Mutating a nanobody against a Methanococcus voltae regulator

The target is a putative DNA-binding transcriptional regulator from Methanococcus voltae, or possibly one domain of it.

Target sequence: MDRILVQNISNLMASEVRAKIYIFLRKFEKSTVEEIANGTGIYPSTVRESILEMYNLGYVNREKMKKEGLGKKPYIYSAVEPSAIIQKISEKVQERLNDLIDIDDRIEGKPATINGPINIEINIASDK

The site combines a helical surface, where phenylalanines sit among charged and polar residues, with a lysine-rich stretch of strand and loop that presents a methionine. The binder is a nanobody.

Starting sequence: EVQLVESGGGLVQAGGSLRLSCVASGIDDEDGSKAWYRQPPGNERDWVATILGKDGIQADSVKGRFTVSRDNAKNTLYLQMNSLEPEDTATYYCWDTRREIWGQGTLVTVSS

Modelled complex:
Amino acid sequence: MDRILVQNISNLMASEVRAKIYIFLRKFEKSTVEEIANGTGIYPSTVRESILEMYNLGYVNREKMKKEGLGKKPYIYSAVEPSAIIQKISEKVQERLNDLIDIDDRIEGKPATINGPINIEINIASDK
Amino acid sequence: EVQLVESGGGLVQAGGSLRLSCVASGIDDEDGSKAWYRQPPGNERDWVATILGKDGIQADSVKGRFTVSRDNAKNTLYLQMNSLEPEDTATYYCWDTRREIWGQGTLVTVSS
């Protein structure tokens, strides 16, 4: 797995585990937790926790696997397109930058500014 | 019509080797994800191995003993099974991830 790519995505997603899962799903498409764990080298319990977070953040989708015979039907996960999550990531970054510019007021217990002075706009020339 | 047909199952002694084949028909996706699963008698169907393109991953229980591969010219997925153990006895199924379809299965019986 590309170390530079993992580092850059880790910074964006605030987690190396999330980055590895996302990158794996971009390559292997639809995958179960067991497949992800074996492909990434991450323990299944850690994958399960992190992928639930990623689902709630809108970074992955899931569906029940069509499976005949005995046993439970595990979820199959897929990565959401990068363009679809970039806006969510930029909003989180914007929030953090506005917290930083207000840091002295926040330390003194003053309420956060409703409309922070920093605004990030992302324009994507092409989308997949 | 898309179909997956497994073959190559049979009776084999512990320590032996066997190669399973899964021929895909009606599929034009040479690099699509395909997988092997197995269902031991009276048990859940468990993941064995997955291939996407030429990159394969295997479950921990079979890592080092089983290898998944593909021959795009024959539209065929393979599972090479070495160092077989009685606990490998199961019906082995081919799975196409994109189309979410199963083959009919091929029985592997490993005797002690």

Numbering is sequential along each chain and follows no antibody scheme. At the start, the binder's CDR2 loop meets the target's helical surface around Phe24, Lys27, Phe28 and Glu35. CDR3 reaches target Lys30 and joins framework residues against target Met65. Every mutation below is in the binder. All structures and effects on binding are a model's predictions, presumably reasonable but not measured.

1. What happens on mutating glutamate 100 to arginine in CDR3? The variant ranks worse than the starting design. Glu100 forms a salt bridge with target Lys30, although it also lies near target Glu63. Arginine yields no reliable pose, perhaps because repulsion from nearby lysines outweighs any attraction to that glutamate.

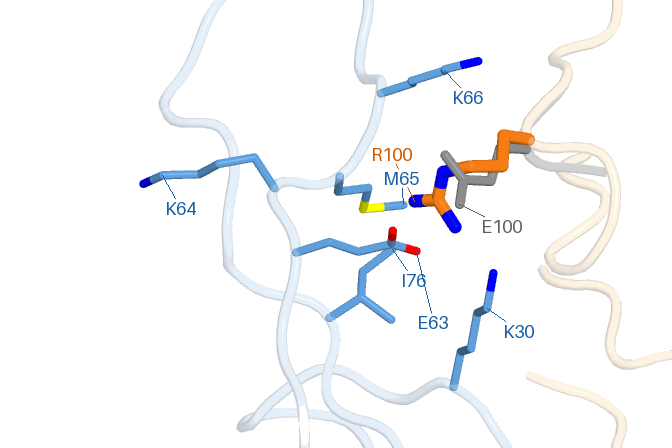
Glutamate 100 to arginine is overlaid on the earlier pose, with the old side chain gray, the new one orange, and target residues including Lys30, Glu63 and Lys66 blue. The close-ups each come from a single predicted structure, whose polar contacts are dashed; the description keeps to bonds found in a majority of the models.

2. How does aspartate 55 to phenylalanine in CDR2 fare? It is disfavored by the calculation. Asp55 pairs with target Lys27, and the variant cannot be placed with confidence. An uncharged ring cannot replace a salt bridge, which may explain the loss.

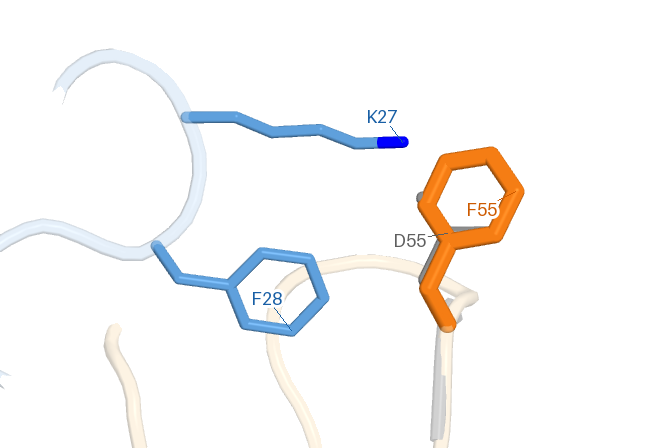
Aspartate 55 to phenylalanine is overlaid on the earlier pose beside target Lys27 and Phe28.

3. What does leucine 52 to proline do in CDR2? The predicted effect is negative. Leu52 rests against target Lys27 and Phe28, whereas proline leaves the docking uncertain. Proline restricts the backbone and lacks an amide hydrogen, so it may distort this loop.

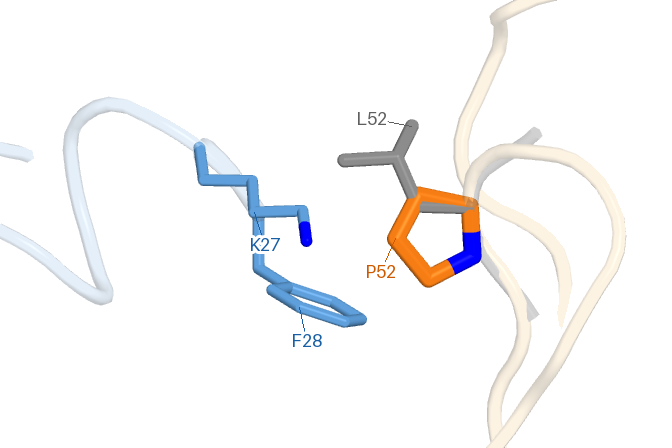
Leucine 52 to proline is shown on the earlier pose with target Lys27 and Phe28.

4. What about isoleucine 57 to arginine, also in CDR2? It scores below the running best. Ile57 lies against target Phe24, Glu35 and Gly39, and no convincing complex emerges with arginine. A long, charged side chain probably fits poorly so close to the helix.

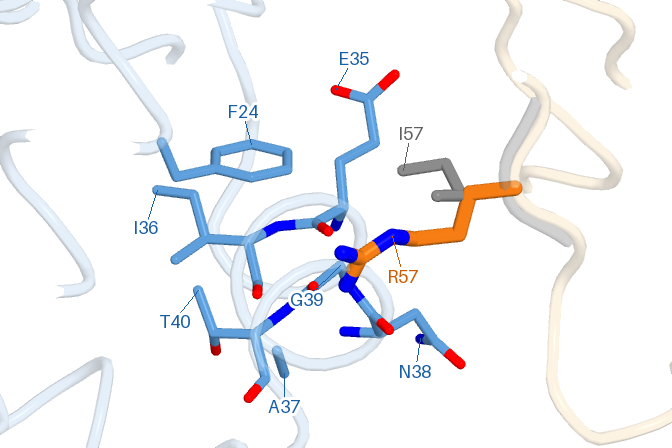
Isoleucine 57 to arginine is overlaid on the earlier pose near target Phe24, Glu35 and Gly39.

5. How does threonine 50 to tyrosine in CDR2 compare? It ranks worse. Thr50 donates a hydrogen bond to target Glu35, while the variant has no dependable pose. Tyrosine also has a hydroxyl, but presumably holds it too far out.

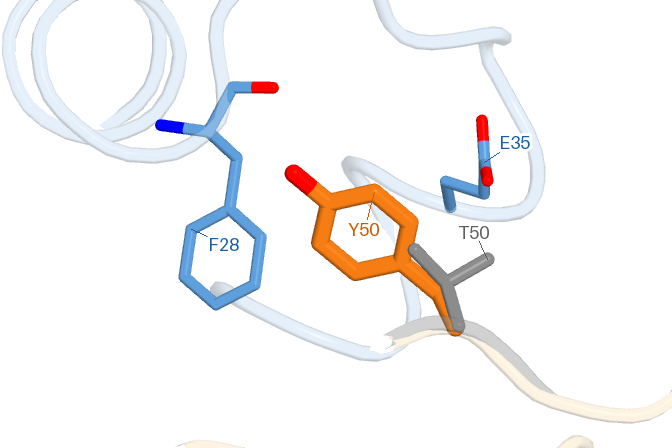
Threonine 50 to tyrosine is shown on the earlier pose with target Phe28 and Glu35.

6. What follows from pairing isoleucine 57 to threonine with arginine 98 to lysine in CDR3? The ranking is about level, and neither mutation is kept. Thr57 trades isoleucine's packing for a hydrogen bond to target Asn38, while Lys98, like arginine, only grazes the target. The pose shifts: binder Ser33 replaces Thr50 as hydrogen-bond partner to target Glu35, and binder Trp47 loses its packing against target Glu35 and Asn38. These gains and losses may cancel.

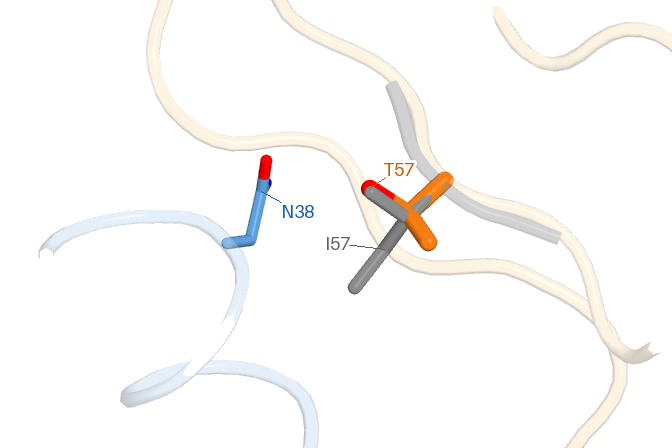
Isoleucine 57 to threonine appears beside target Asn38, with the old binder laid onto the new pose.

7. What is the effect of alanine 59 to threonine in CDR2? It scores about the same, so the starting design remains the running best. Ala59 skims target Glu34 and Asn38, and threonine adds a hydrogen bond to Glu34. That bond may merely repay the cost of displacing water.

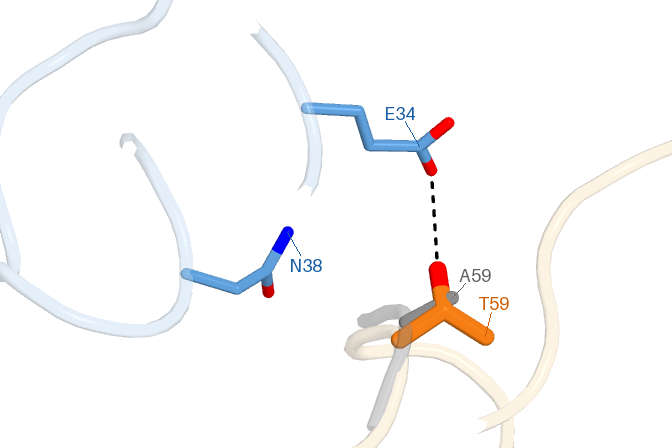
Alanine 59 to threonine is shown with target Glu34 and Asn38.

8. How does threonine 97 to proline in CDR3 fare? It is favored by the calculation and is carried forward. Thr97 packs against target Lys30, which proline only brushes, so the contacts do not explain the gain. Proline might steady a useful loop shape.

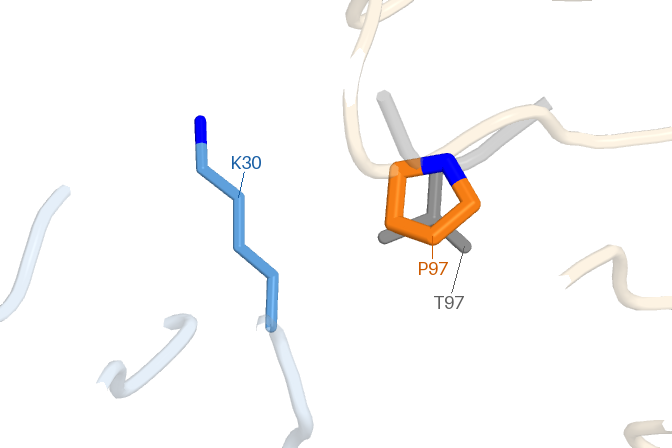
Threonine 97 to proline is shown beside target Lys30.

9. What happens with leucine 52 to methionine? The variant scores above the running best and replaces it. Packing moves from target Lys27 and Phe28 to Phe28 and Glu29, and binder Ile57 now reaches Phe28 too. The flexible, unbranched methionine may let CDR2 settle around that ring.

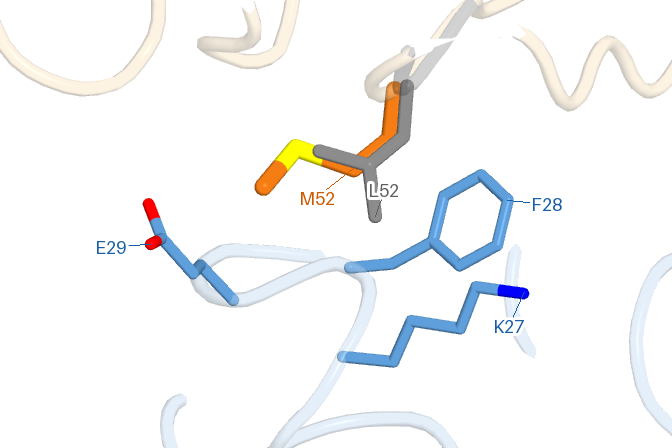
Leucine 52 to methionine appears with target Lys27, Phe28 and Glu29.

10. What does serine 33 to glutamate do in CDR1? The predicted effect is strongly negative. Ser33 lightly touches target Phe28, and with glutamate the binder's placement becomes unreliable. The larger, acidic side chain may be crowded, and repelled by target Glu29 and Glu35.

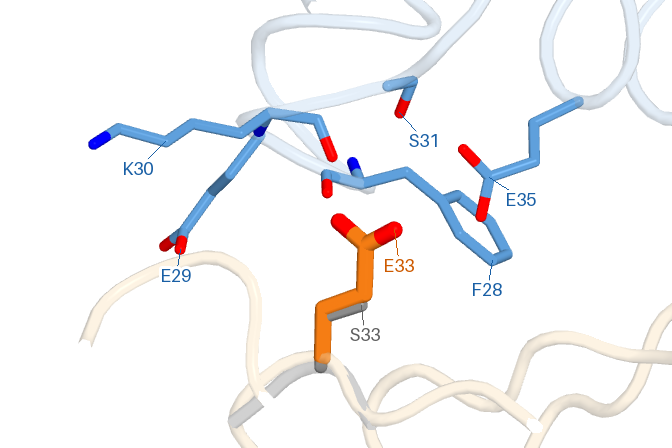
Serine 33 to glutamate is overlaid on the earlier pose near target Phe28, Glu29 and Glu35.

11. How do serine 33 to tyrosine and aspartate 55 to tyrosine fare together? They rank far worse, with no trustworthy pose. One ring replaces the small serine beside target Phe28, and the other replaces an aspartate that packs against target Lys27 and Phe28 and pairs with the lysine's charge. Crowding or the lost salt bridge could be responsible, and this step cannot separate them.

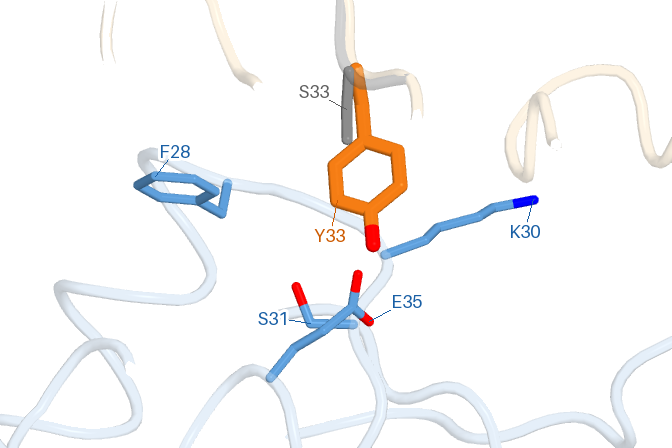
Serine 33 to tyrosine is shown on the earlier pose near target Phe28, Lys30 and Glu35.

12. What about glutamate 100 to lysine? It scores far below the running best. Glu100 by now forms salt bridges with target Lys30 and Lys66, and the variant finds no clear docking. As with arginine, positive charge between these lysines is the likely problem.

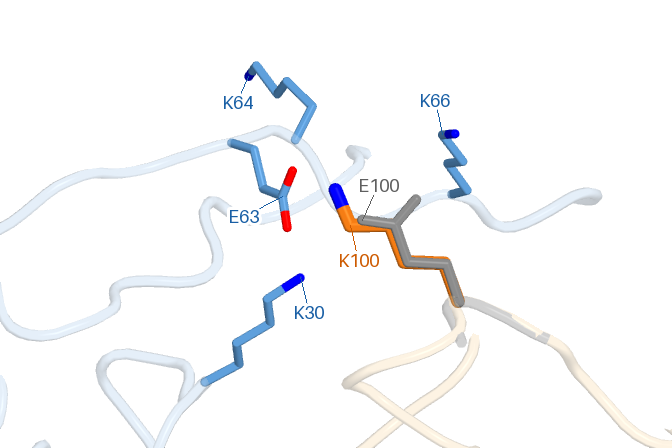
Glutamate 100 to lysine is overlaid on the earlier pose near target Lys30, Glu63 and Lys66.

13. How does methionine 52 to lysine compare? It ranks better and becomes the running best. Lys52 lies along target Lys27 and Phe28, hydrogen-bonds to the Lys27 backbone and forms a salt bridge with target Glu29. Its hydrocarbon stem and charged tip both seem to suit this patch. Elsewhere, binder Ser33 gains a hydrogen bond to the target's Phe28 backbone, while binder Glu100 loses its salt bridge to target Lys66.

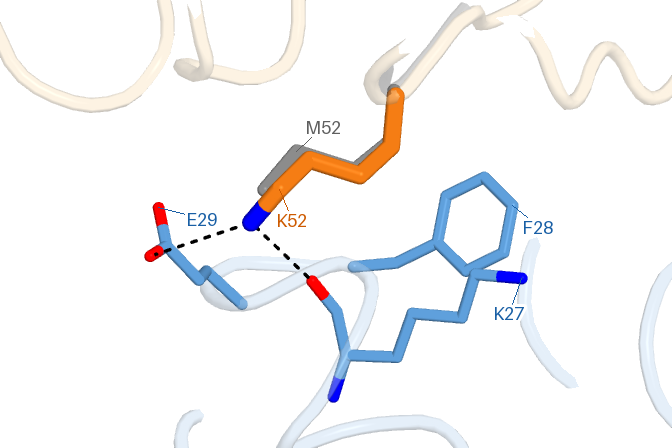
Methionine 52 to lysine is shown with target Lys27, Phe28 and Glu29.

14. What is the effect of isoleucine 57 to proline? The calculation disfavors it. Proline retains target Phe24, Phe28 and Gly39 as neighbors but exchanges Glu35 for Asn38, and binder Asp55 stops packing against target Lys27. Other contacts are gained, including a hydrogen bond from binder Trp47 to target Glu35, so the contacts give no clear explanation.

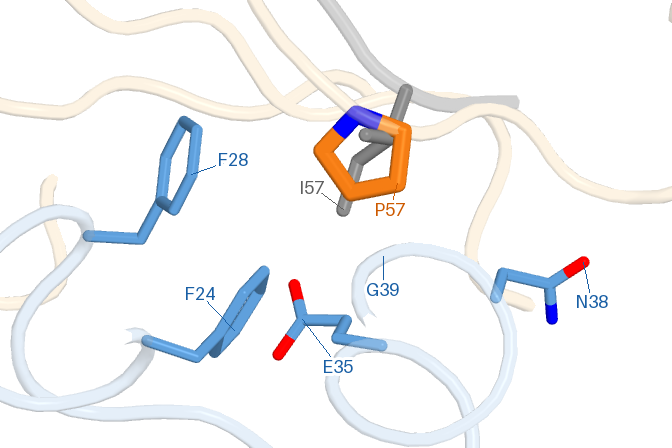
Isoleucine 57 to proline appears among target Phe24, Phe28, Glu35, Asn38 and Gly39.

15. What comes of combining lysine 52 to alanine with glutamate 100 to glutamine? The predicted effect is positive, and both are carried forward. Ala52 gives up lysine's polar contacts but still packs against target Lys27 and Phe28. Gln100 loses the salt bridge to target Lys30, yet hydrogen-bonds to target Glu63 and the backbone of Lys64 and Lys66, and packs against Lys66 and Ile76. Replacing repulsion from Glu63 with hydrogen bonds plausibly helps, though neither mutation is tested alone.

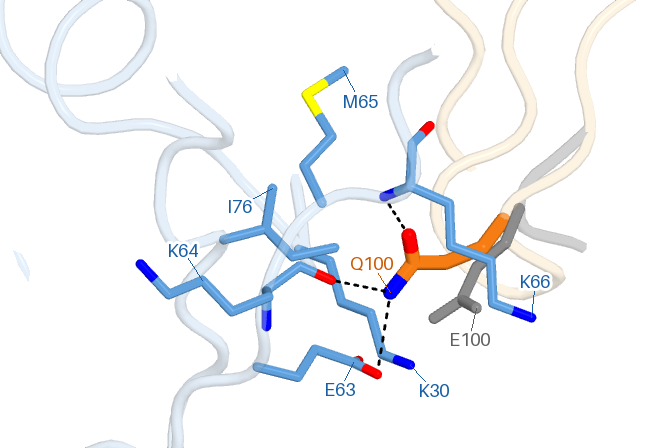
Glutamate 100 to glutamine is shown with target Lys30, Glu63, Lys64, Lys66 and Ile76.

16. How do alanine 52 to tyrosine and arginine 98 to threonine fare? The pair is strongly disfavored, and its pose is uncertain. Tyrosine may be too bulky where alanine meets target Lys27 and Phe28, while threonine cannot keep the salt bridge Arg98 now makes with target Glu29. Either could account for the drop.

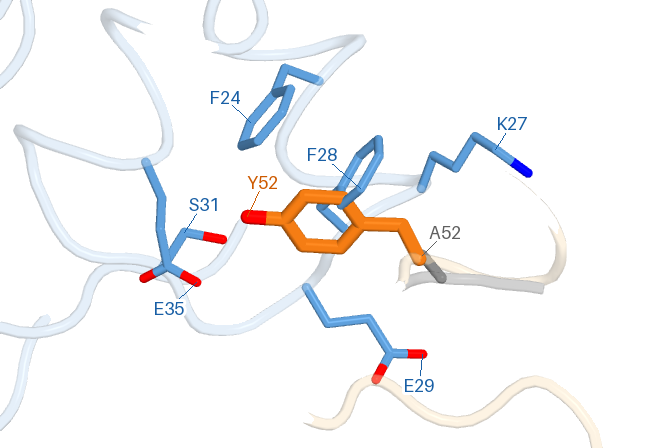
Alanine 52 to tyrosine is overlaid on the earlier pose near target Lys27, Phe28 and Glu29.

17. What does isoleucine 51 to phenylalanine do in CDR2? It ranks far worse. Ile51 only grazes target Phe28, and phenylalanine makes no lasting target contact. Binder Ala52, Ile57 and Gln100 lose packing against target Lys27, Glu35 and Ile76, respectively, which suggests that the ring disturbs the nanobody's own shape.

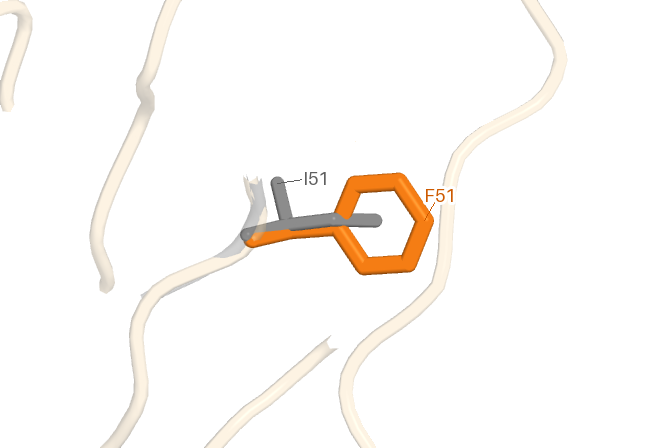
Isoleucine 51 to phenylalanine is shown with no target residue close enough to draw.

18. What about isoleucine 51 to methionine? It scores below the running best. The faint touch on target Phe28 gives way to no consistent contact, which explains little. The branched isoleucine may support CDR2 from within better than either replacement.

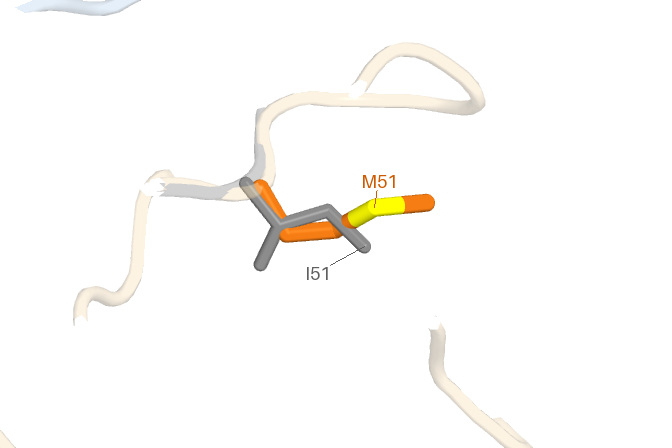
Isoleucine 51 to methionine appears with no target residue in drawing range.

19. What follows from glycine 32 to alanine in CDR1 together with arginine 98 to tyrosine? The predicted effect is negative. Ala32, like glycine, hardly reaches target Glu29, while Tyr98 exchanges the salt bridge to that glutamate for a glancing contact with target Lys30. The lost charge pair is a possible cause, but so is reduced backbone freedom in CDR1.

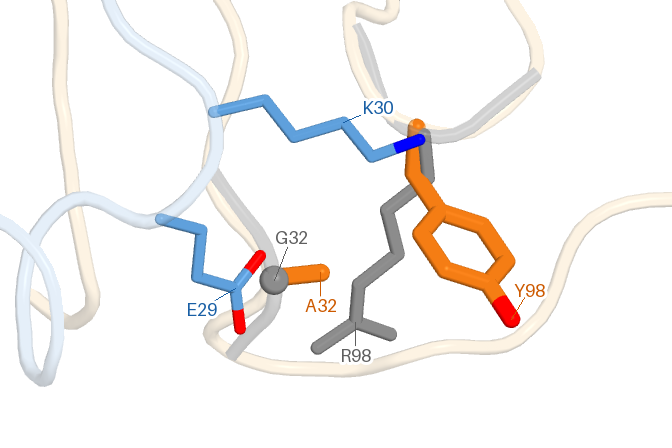
Arginine 98 to tyrosine and glycine 32 to alanine are shown with target Glu29 and Lys30.

The best design overall comes from step 15 and ranks far better than the start. Its net mutations are leucine 52 to alanine, threonine 97 to proline and glutamate 100 to glutamine.

Final sequence: EVQLVESGGGLVQAGGSLRLSCVASGIDDEDGSKAWYRQPPGNERDWVATIAGKDGIQADSVKGRFTVSRDNAKNTLYLQMNSLEPEDTATYYCWDPRRQIWGQGTLVTVSS

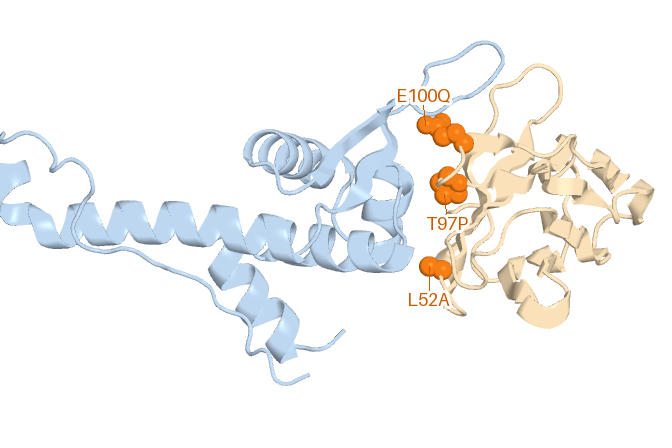
The final complex shows the target in pale blue, the binder in pale orange and the side chains that differ from the start as orange spheres.

On the helical surface, the predictions favor hydrophobic Ile57 against target Phe24 and Phe28, acidic Asp55 beside target Lys27, and small, polar Thr50 and Ser33 bonding to target Glu35 and the Phe28 backbone, respectively. Binder position 52 accepts methionine, lysine or, alongside Gln100, alanine. Binder Trp47 also packs on this surface, while the binder's aromatic Tyr37, Trp95 and Trp102 surround target Met65, though no step tests these residues.

In CDR3, the predictions favor proline at 97, a neutral amide at 100 that can bond to target Glu63 and the nearby backbone, and probably a positive charge at 98 near target Glu29. The last two preferences rest on paired mutations.

For predicted binding, the things to avoid in the binder are positive charge at 100, glutamate at 33, proline at 52 or 57, arginine at 57, and replacing Ile51 with phenylalanine or methionine. Every variant that adds an aromatic ring also ranks worse, so the calculation appears to prefer modest side chains with well-matched polar groups to extra bulk.